Reshaping a minibinder against a Pseudomonas DUF3509 protein

Our target is a DUF3509 domain-containing protein from Pseudomonas, possibly just one domain of it: MSTPLSLDAAEKLVVRAFVPLGCVTSANPDGKSFGFSVLNAQGEQVFALAEVTSAQYGNPMALKCLIEEARQEVIQKGETLNAWEMPFITDPDALPPPAVN

We start from this 68-residue minibinder: NRNAEFAERMQRKILREIARSNDLVFPVEVDGHRFTFSIPPGLSARALRRLARSIVRFFLRHLRRRAQ

A model of the two together, with the target as the first chain:
């Protein structure tokens, strides 16, 4: 039985999803949602969301879609991003499995 | 002013944490406020200062939202 992603786990996933650009996250006062901003090497904000709710990040597939949409907006603004894949997460604390092939 | 002093403390803390760590993800706390950030690799010192300023600006906007 899967457990929804925690706020902390979701923040850690988001902050790593926009390499080589910078990213900053901060938990909102409700303790259940967070905001994030993607920053280019010039320090300009190229994407931001003020609120990612627990409904959006708790489901790994929903969070994957949210991140992929944000990445596309960043790319459309002319930035280059490294390849990114949603880690395989059946447990919020799990590391990605090693490559088999 | 008070926000400017806070912003300078935050920027110094951010730059100190970047200098101390080989990690790409940096949790930092200033005056009871926590946030997490990542830094593009290979930035010059000037670019790092610029990025740190932008991170502080994001956080100050975030705090302003909470106050309302």
């Amino acid at each position: 039985m899967s457990t929804p992603l925690s706020l902390d786990a979701a923040e850690k996933l988001v902050v790593r999803a926009f390499v080589p650009l910078g990213c900053v996250t901060s938990a909102n006062p409700d303790g259940k949602s967070f905001g994030f901003s993607v920053l280019n090497a010039q320090g300009e904000q190229v994407f931001a969301l003020a609120e990612v709710t627990s409904a959006q990040y708790g489901n790994p597939m929903a969070l994957k879609c949210l991140i992929e949409e944000a990445r596309q907006e960043v790319i459309q603004k002319g930035e280059t991003l490294n390849a990114w894949e949603m880690p395989f997460i059946t447990d919020p604390d799990a590391l990605p499995p090693p490559a088999v092939n | 002013n008070r926000n400017a002093e806070f912003a300078e403390r935050m920027q110094r803390k951010i730059l100190r944490e970047i200098a101390r760590s080989n990690d790409l993800v940096f949790p930092v706390e200033v005056d009871g406020h926590r946030f997490t950030f990542s830094i593009p690799p290979g930035l010059s010192a000037r670019a790092l200062r610029r990025l740190a300023r932008s991170i502080v600006r994001f956080f100050l906007r975030h705090l302003r939202r909470r106050a309302q």

The site centers on a target strand running from G22 to A27. Nearby are a helix carrying E11, K12, V15 and R16, a strand carrying G35, F36, S37 and L39, and surrounding loops. The binder pairs its second strand with the central one and lays its second helix across the sheet.

Every structure and outcome here is computed, not measured. Each design is built on the running best and compared with it, beginning with our starting sequence.

Design 1. We begin with F35N, in the binder's pairing strand, where the phenylalanine rests against target S26. The predicted affinity of this variant, set against the running best, comes out behind. The model cannot place the binder with confidence. A small polar amide may be a poor substitute for a large nonpolar side chain here.

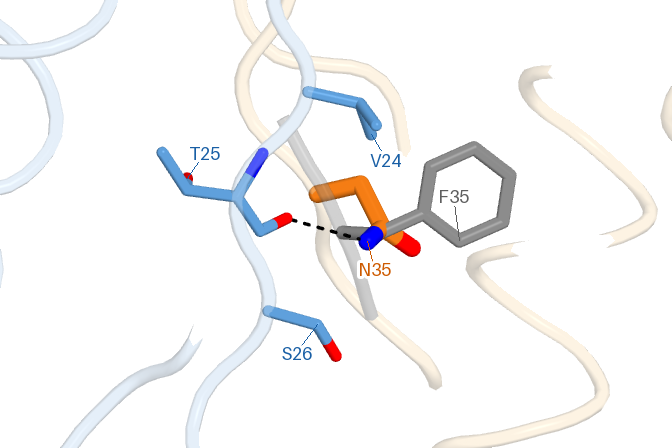
F35N beside target V24, T25 and S26, with the old side chain gray, the new one orange and target residues blue. Here and below, any dashes link polar atoms that lie close in one sampled model; the discussion ignores those that don't recur across predictions.

Design 2. Next come R65T and R66L, in the binder's tail. R65 grazes target A50, while R66 hydrogen-bonds to the backbone of target A27 and touches P29. Relative to the running best, the pair is predicted to bind about the same. T65 makes no lasting contact, and L66 leans on target N28 and P29 without the hydrogen bond. Neither arginine seems essential.

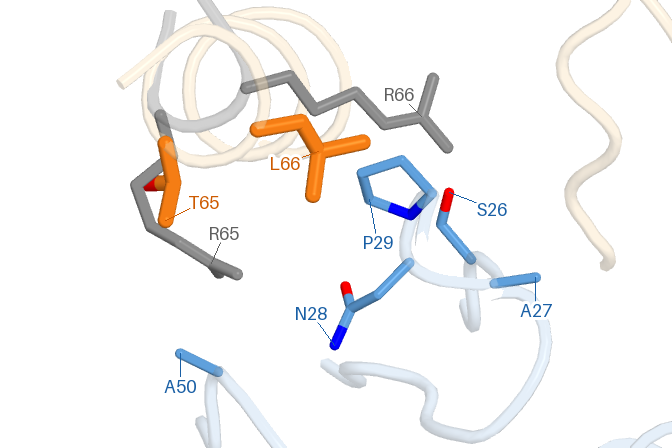
R65T and R66L near target S26 to P29 and A50.

Design 3. Now take F37D and P40A. Binder F37 sits against target V24, and P40, just past the strand, against target P20, L21 and G22. The prediction for these swaps: likely a poorer binder than the running best. No reliable placement emerges. Putting a charge against valine could be costly, as could losing the proline's rigid ring, and we cannot separate the two.

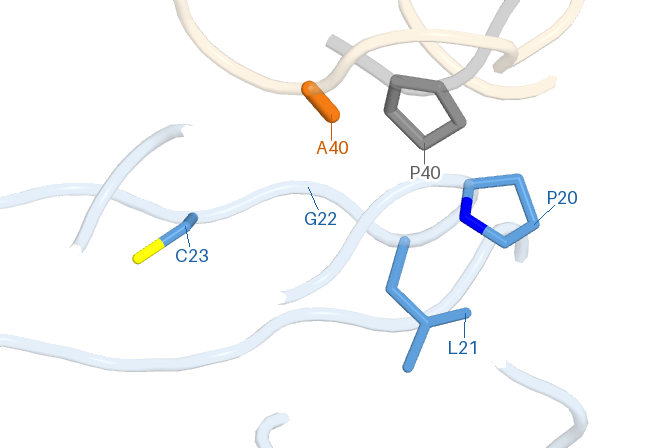
P40A, laid onto the earlier design's pose, with target P20 to C23.

Design 4. Here we combine F37W and S38P. Binder F37 covers target V24. Binder S38 touches target V15, hydrogen-bonds to the backbones of V15 and C23, and pairs with C23 through its own backbone. Against the running best, predicted affinity comes out behind, and the binder's position is uncertain. Proline has neither a backbone NH nor a hydroxyl, so it plausibly disrupts the pairing, though tryptophan's bulk may also matter.

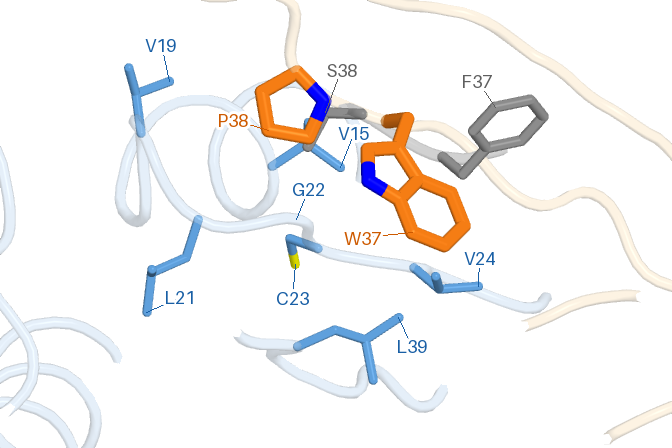
F37W and S38P among target V15, V19, C23, V24 and L39.

Design 5. In the binder's second helix we make H62N. The histidine touches target S26 and hydrogen-bonds to N28. Relative to the running best, the model says this probably binds the same. Asparagine hydrogen-bonds to both of those residues, so one polar side chain appears to stand in for another.

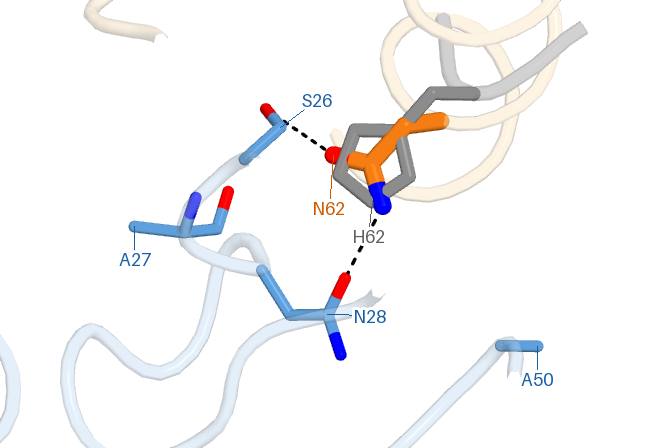
H62N with target S26, A27, N28 and A50.

Design 6. This one carries D23W and R50F. Binder D23, in a loop, has no persistent contact, and R50, in the second helix, just brushes target A41 and Q42. The forecast: likely a poorer binder than the running best. The model finds no convincing arrangement, and the old contacts do little to explain why. Both swaps replace a charge with an aromatic ring, which might unsettle the binder itself.

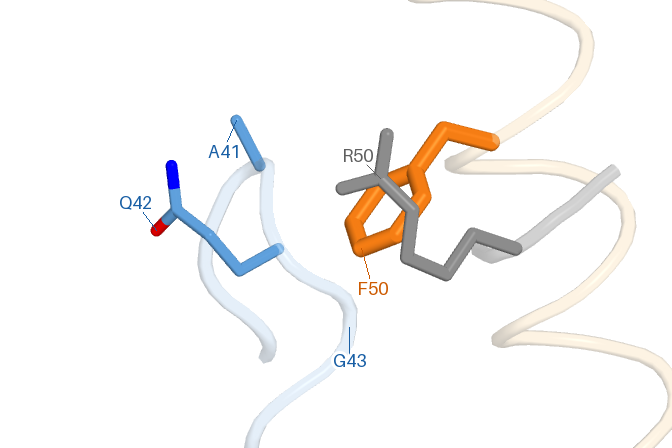
R50F near target A41, Q42 and G43.

Design 7. We return to the binder histidine that meets target S26 and N28, with H62S. The computed affinity, set against the running best, comes out even. Serine only skims S26 and loses the bond to N28. Meanwhile binder F58 picks up target T25, and binder P41 leaves target P20. The bond to N28 therefore looks dispensable.

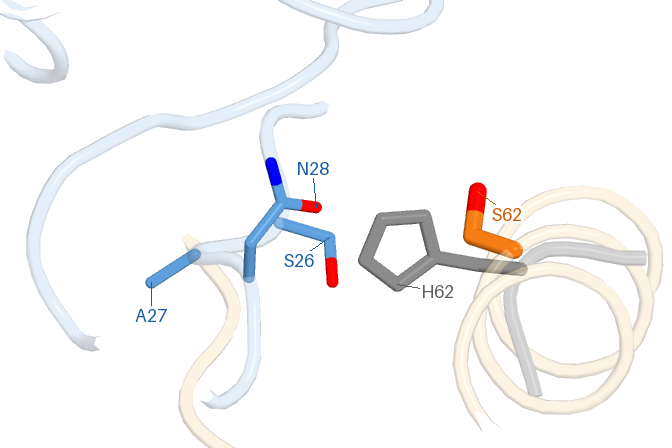
H62S with target S26, A27 and N28.

Design 8. Now we try R50T, at the binder arginine that brushes target A41 and Q42. Relative to the running best, we expect about the same binding. Threonine makes equally faint contact, with target Q42 and G43. The long, positive side chain apparently contributes little.

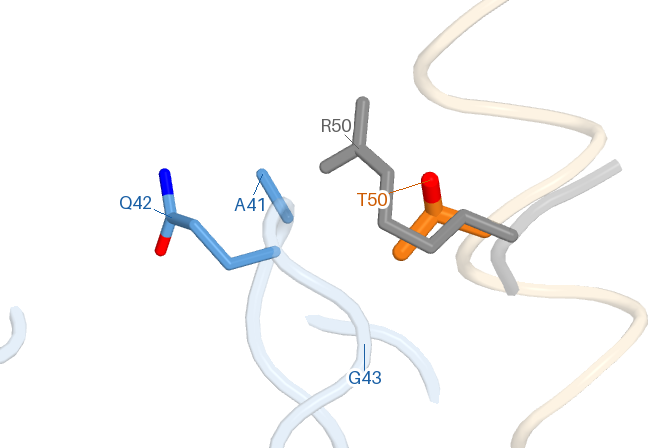
R50T beside target A41, Q42 and G43.

Design 9. F58Y changes a ring in the binder's second helix that lies against target V24, S26, F36 and S37. The prediction: likely on par with the running best. Tyrosine keeps V24, F36 and S37 and hydrogen-bonds to the backbones of target G35 and F36, while binder F59 takes over S26. The new bonds may only repay the cost of taking a hydroxyl out of water.

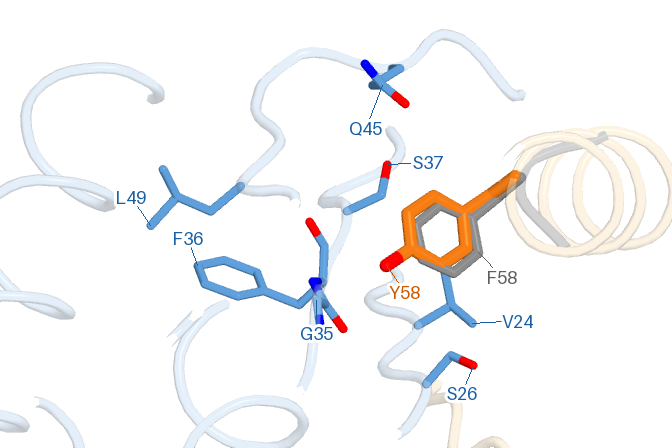
F58Y among target V24, S26, G35, F36 and S37.

Design 10. Two binder loops change with V25L and P41S. V25 touches target V15 and R16, and P41 touches target P20. Modelled affinity comes out level with the running best. Leucine shifts to target K12 and V15, and serine hardly reaches P20. Binder F59 gains target S26, and binder S38 loses its bond to the V15 backbone. These edges seem to tolerate some rearrangement.

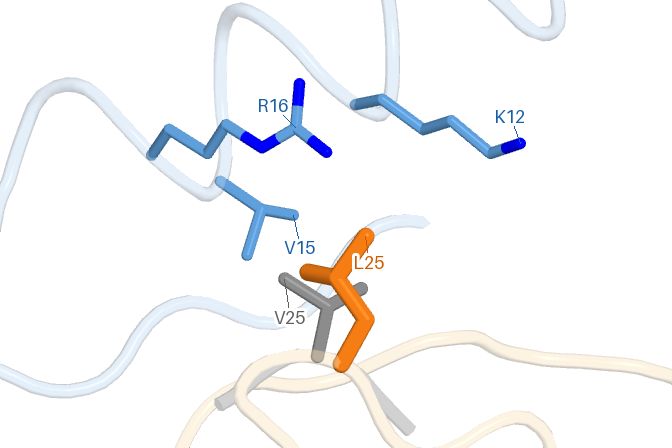
V25L with target K12, V15 and R16.

Design 11. Next are R34K and R50T. Binder R34, in the pairing strand, grazes target S26, and R50 grazes target A41 and Q42. Relative to the running best, these are predicted to bind much the same. Lysine keeps the charge and the light touch, and threonine settles against Q42. Binder P40 and P41 lose target G22 and P20, respectively, so those contacts may be minor.

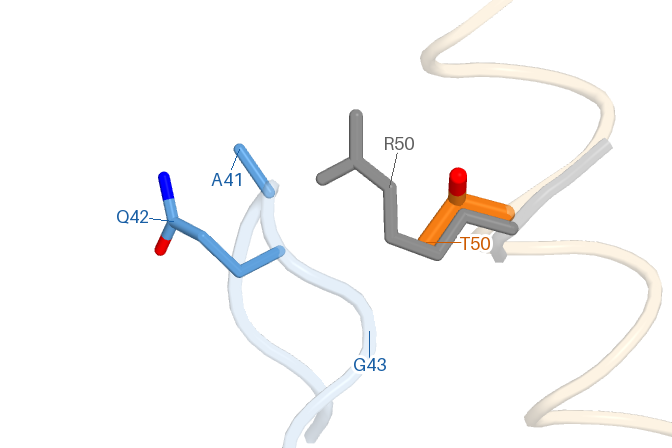
R50T with target A41, Q42 and G43.

Design 12. Consider P41L with R65I. Binder P41 meets target P20, and R65 lightly touches target A50. The model's verdict: likely on par with the running best. Neither new side chain holds a contact, though binder F59 gains target S26 and binder H62 gains target G35 and A50. Again, positions 41 and 65 look peripheral.

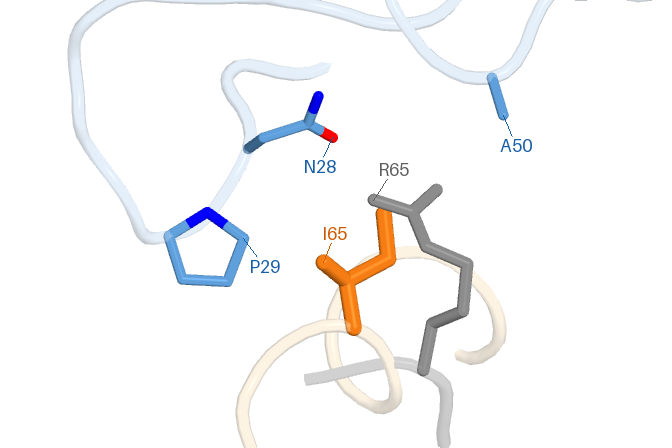
R65I near target N28, P29 and A50.

Design 13. Now we make T36L and L51V. Binder T36 touches target V15 and pairs with the T25 backbone, while L51, in the second helix, rests on target L39. Predicted affinity comes out ahead of the running best, and we carry both swaps forward. L36 keeps the pairing and spreads across target E11, K12 and V15, whereas V51 only skims target L39, N40, A41 and G43. Leucine plausibly helps by covering the nonpolar stems of glutamate and lysine, but neither swap is tested alone.

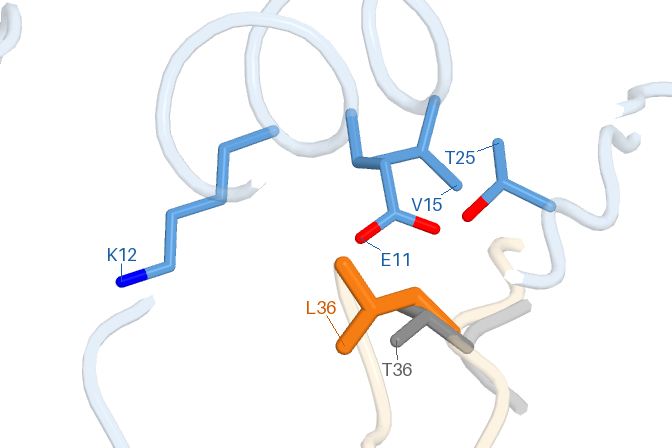
T36L with target E11, K12, V15 and T25.

Design 14. On that background we add F35M and A47R. Binder F35 now touches target V24 and S26, and A47, in the second helix, grazes target A41. Relative to the running best, the model says the pair probably binds better, so both stay. M35 lightly touches target V24, T25 and S26, and R47 brushes target A41 and Q42. Such faint contacts don't explain the gain. Methionine does keep position 35 nonpolar, as asparagine did not.

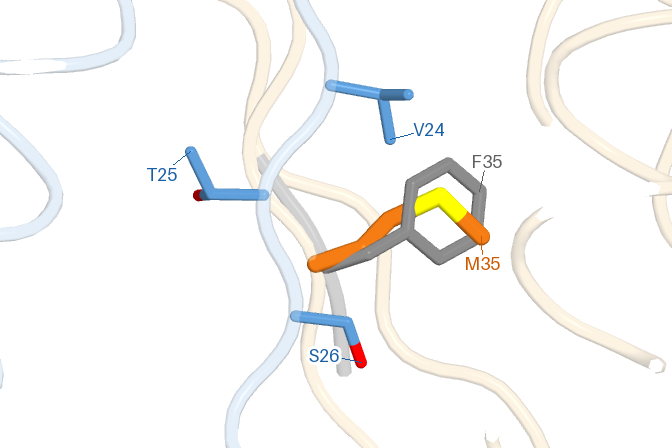
F35M beside target V24, T25 and S26.

Design 15. F59M alters a residue in the binder's second helix that now lies against target S26. The prediction: likely a better binder than the running best, and we keep it. Methionine touches the same serine, while a salt bridge between binder R34 and target D8 disappears. The gain belongs to this swap, though the contacts give no clear reason. A flexible side chain may simply fit more comfortably than a ring.

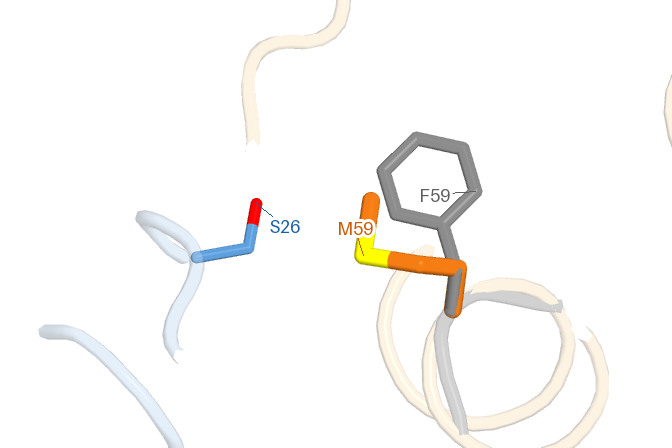
F59M with target S26.

Design 16. Here we have L24Q and S38L. Binder L24, in a loop, lies against target R16 and V19. Binder S38 pairs with target C23 and hydrogen-bonds to the V15 and C23 backbones. Computed affinity comes out far behind the running best. Q24 scarcely reaches R16. L38 keeps the pairing and touches R16 and V19, but has no hydroxyl to offer. Binder H62 also loses its contact with target N28 and its bond to the A27 backbone. Losing either the nonpolar cover at 24 or the small polar side chain at 38 could be responsible.

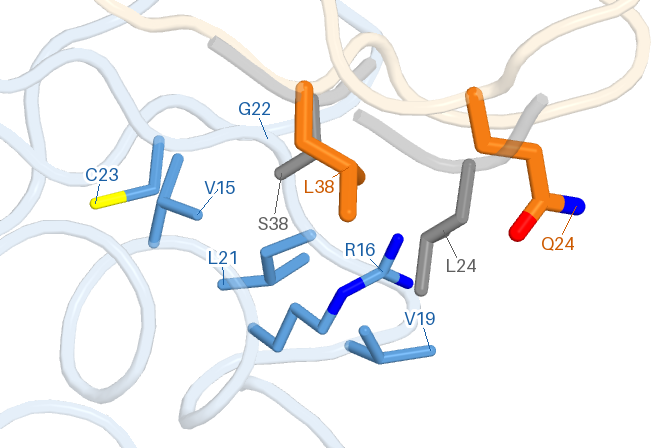
L24Q and S38L among target V15, R16, V19 and C23.

Design 17. Next we combine L36F and P40V. Binder L36 touches target E11 and K12 and pairs with T25, while P40 meets target L21, G22 and A41. Relative to the running best, this is predicted to bind much worse. F36 keeps leucine's contacts and adds target V15, while V40 loses G22. Binder R34 gains salt bridges to target D8 and E11, and binder M35 settles on target V24, so added contacts are no guarantee. The ring may fit poorly, or the loop may need proline's stiffness.

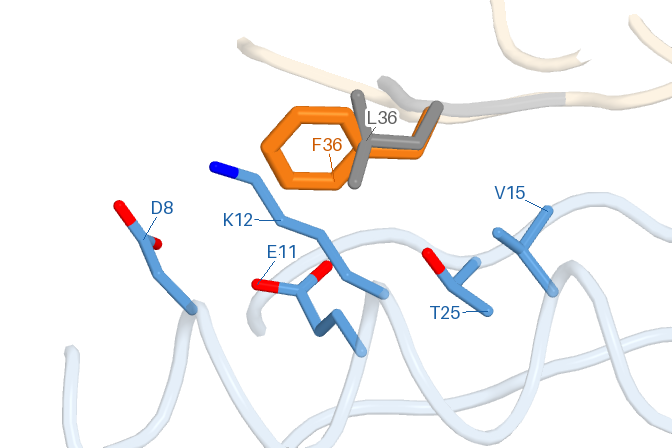
L36F with target D8, E11, K12, V15 and T25.

Design 18. We pair L36Y with R65I. Binder L36 lies against target E11 and K12 and pairs with T25, and R65 grazes target A50. The forecast: likely a poorer binder than the running best. Y36 keeps those contacts, adds target V15 and hydrogen-bonds to D8, while I65 makes no stable contact. Binder R34 gains a salt bridge to D8 but loses a backbone bond to target S26. Since R65I appeared harmless in design 12, suspicion falls on the tyrosine, whose bulk may disturb the neighboring strand pairing.

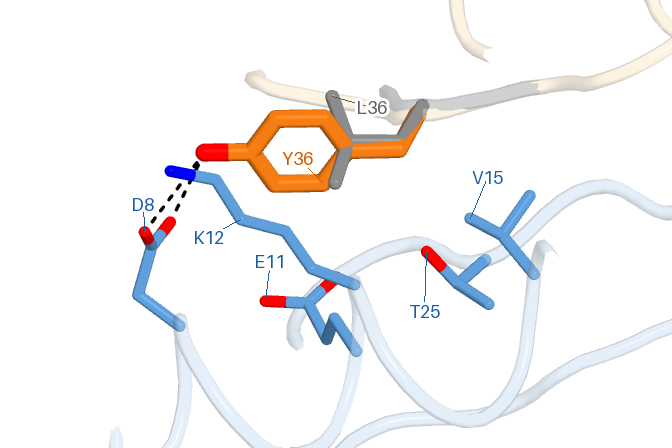
L36Y with target D8, E11, K12, V15 and T25.

The overall best is design 15, carrying F35M, T36L, A47R, L51V and F59M. It is predicted to bind far better than the start, with a confidently modelled interface: NRNAEFAERMQRKILREIARSNDLVFPVEVDGHRMLFSIPPGLSARRLRRVARSIVRFMLRHLRRRAQ

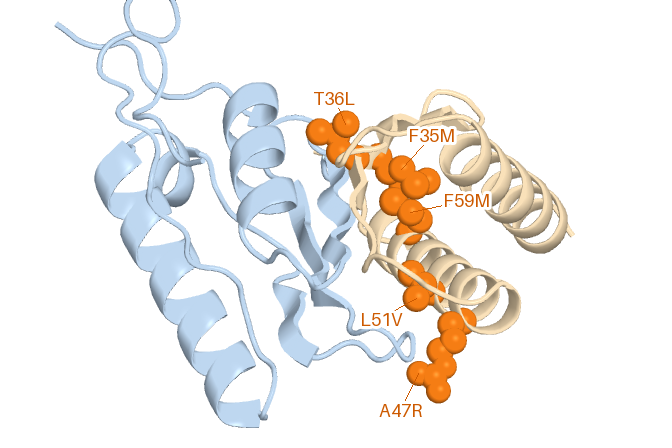
The final complex, with the target pale blue, the binder pale orange and side chains that differ from the start as orange spheres.

So what does this target want? The predictions favor a binder strand paired with its central strand, through binder 36 to target T25 and binder 38 to target C23. Along that strand, they favor methionine at 35, leucine at 36 against target E11 and K12, phenylalanine at 37 over target V24, and a small hydrogen-bonding serine at 38. On the flanks, the best design keeps binder L24 and V25 near target R16, and binder P40 against target L21 and G22.

In the second helix, binder I55 covers target V24 and L39, and binder S54 hydrogen-bonds to the target G43 backbone, though neither was varied. The predictions accept phenylalanine or tyrosine at 58 and prefer methionine to phenylalanine at 59. Binder positions 41, 62, 65 and 66 tolerate the changes tried, and 50 accepts threonine.

The predictions argue against asparagine at 35 and, less directly, aromatic rings at 36. They also counsel caution about glutamine at 24, replacing F37, S38 or P40, and combining aromatics at 23 and 50, though all of those swaps came in pairs. Throughout, a well-fitted side chain seems to matter more than an extra hydrogen bond or salt bridge.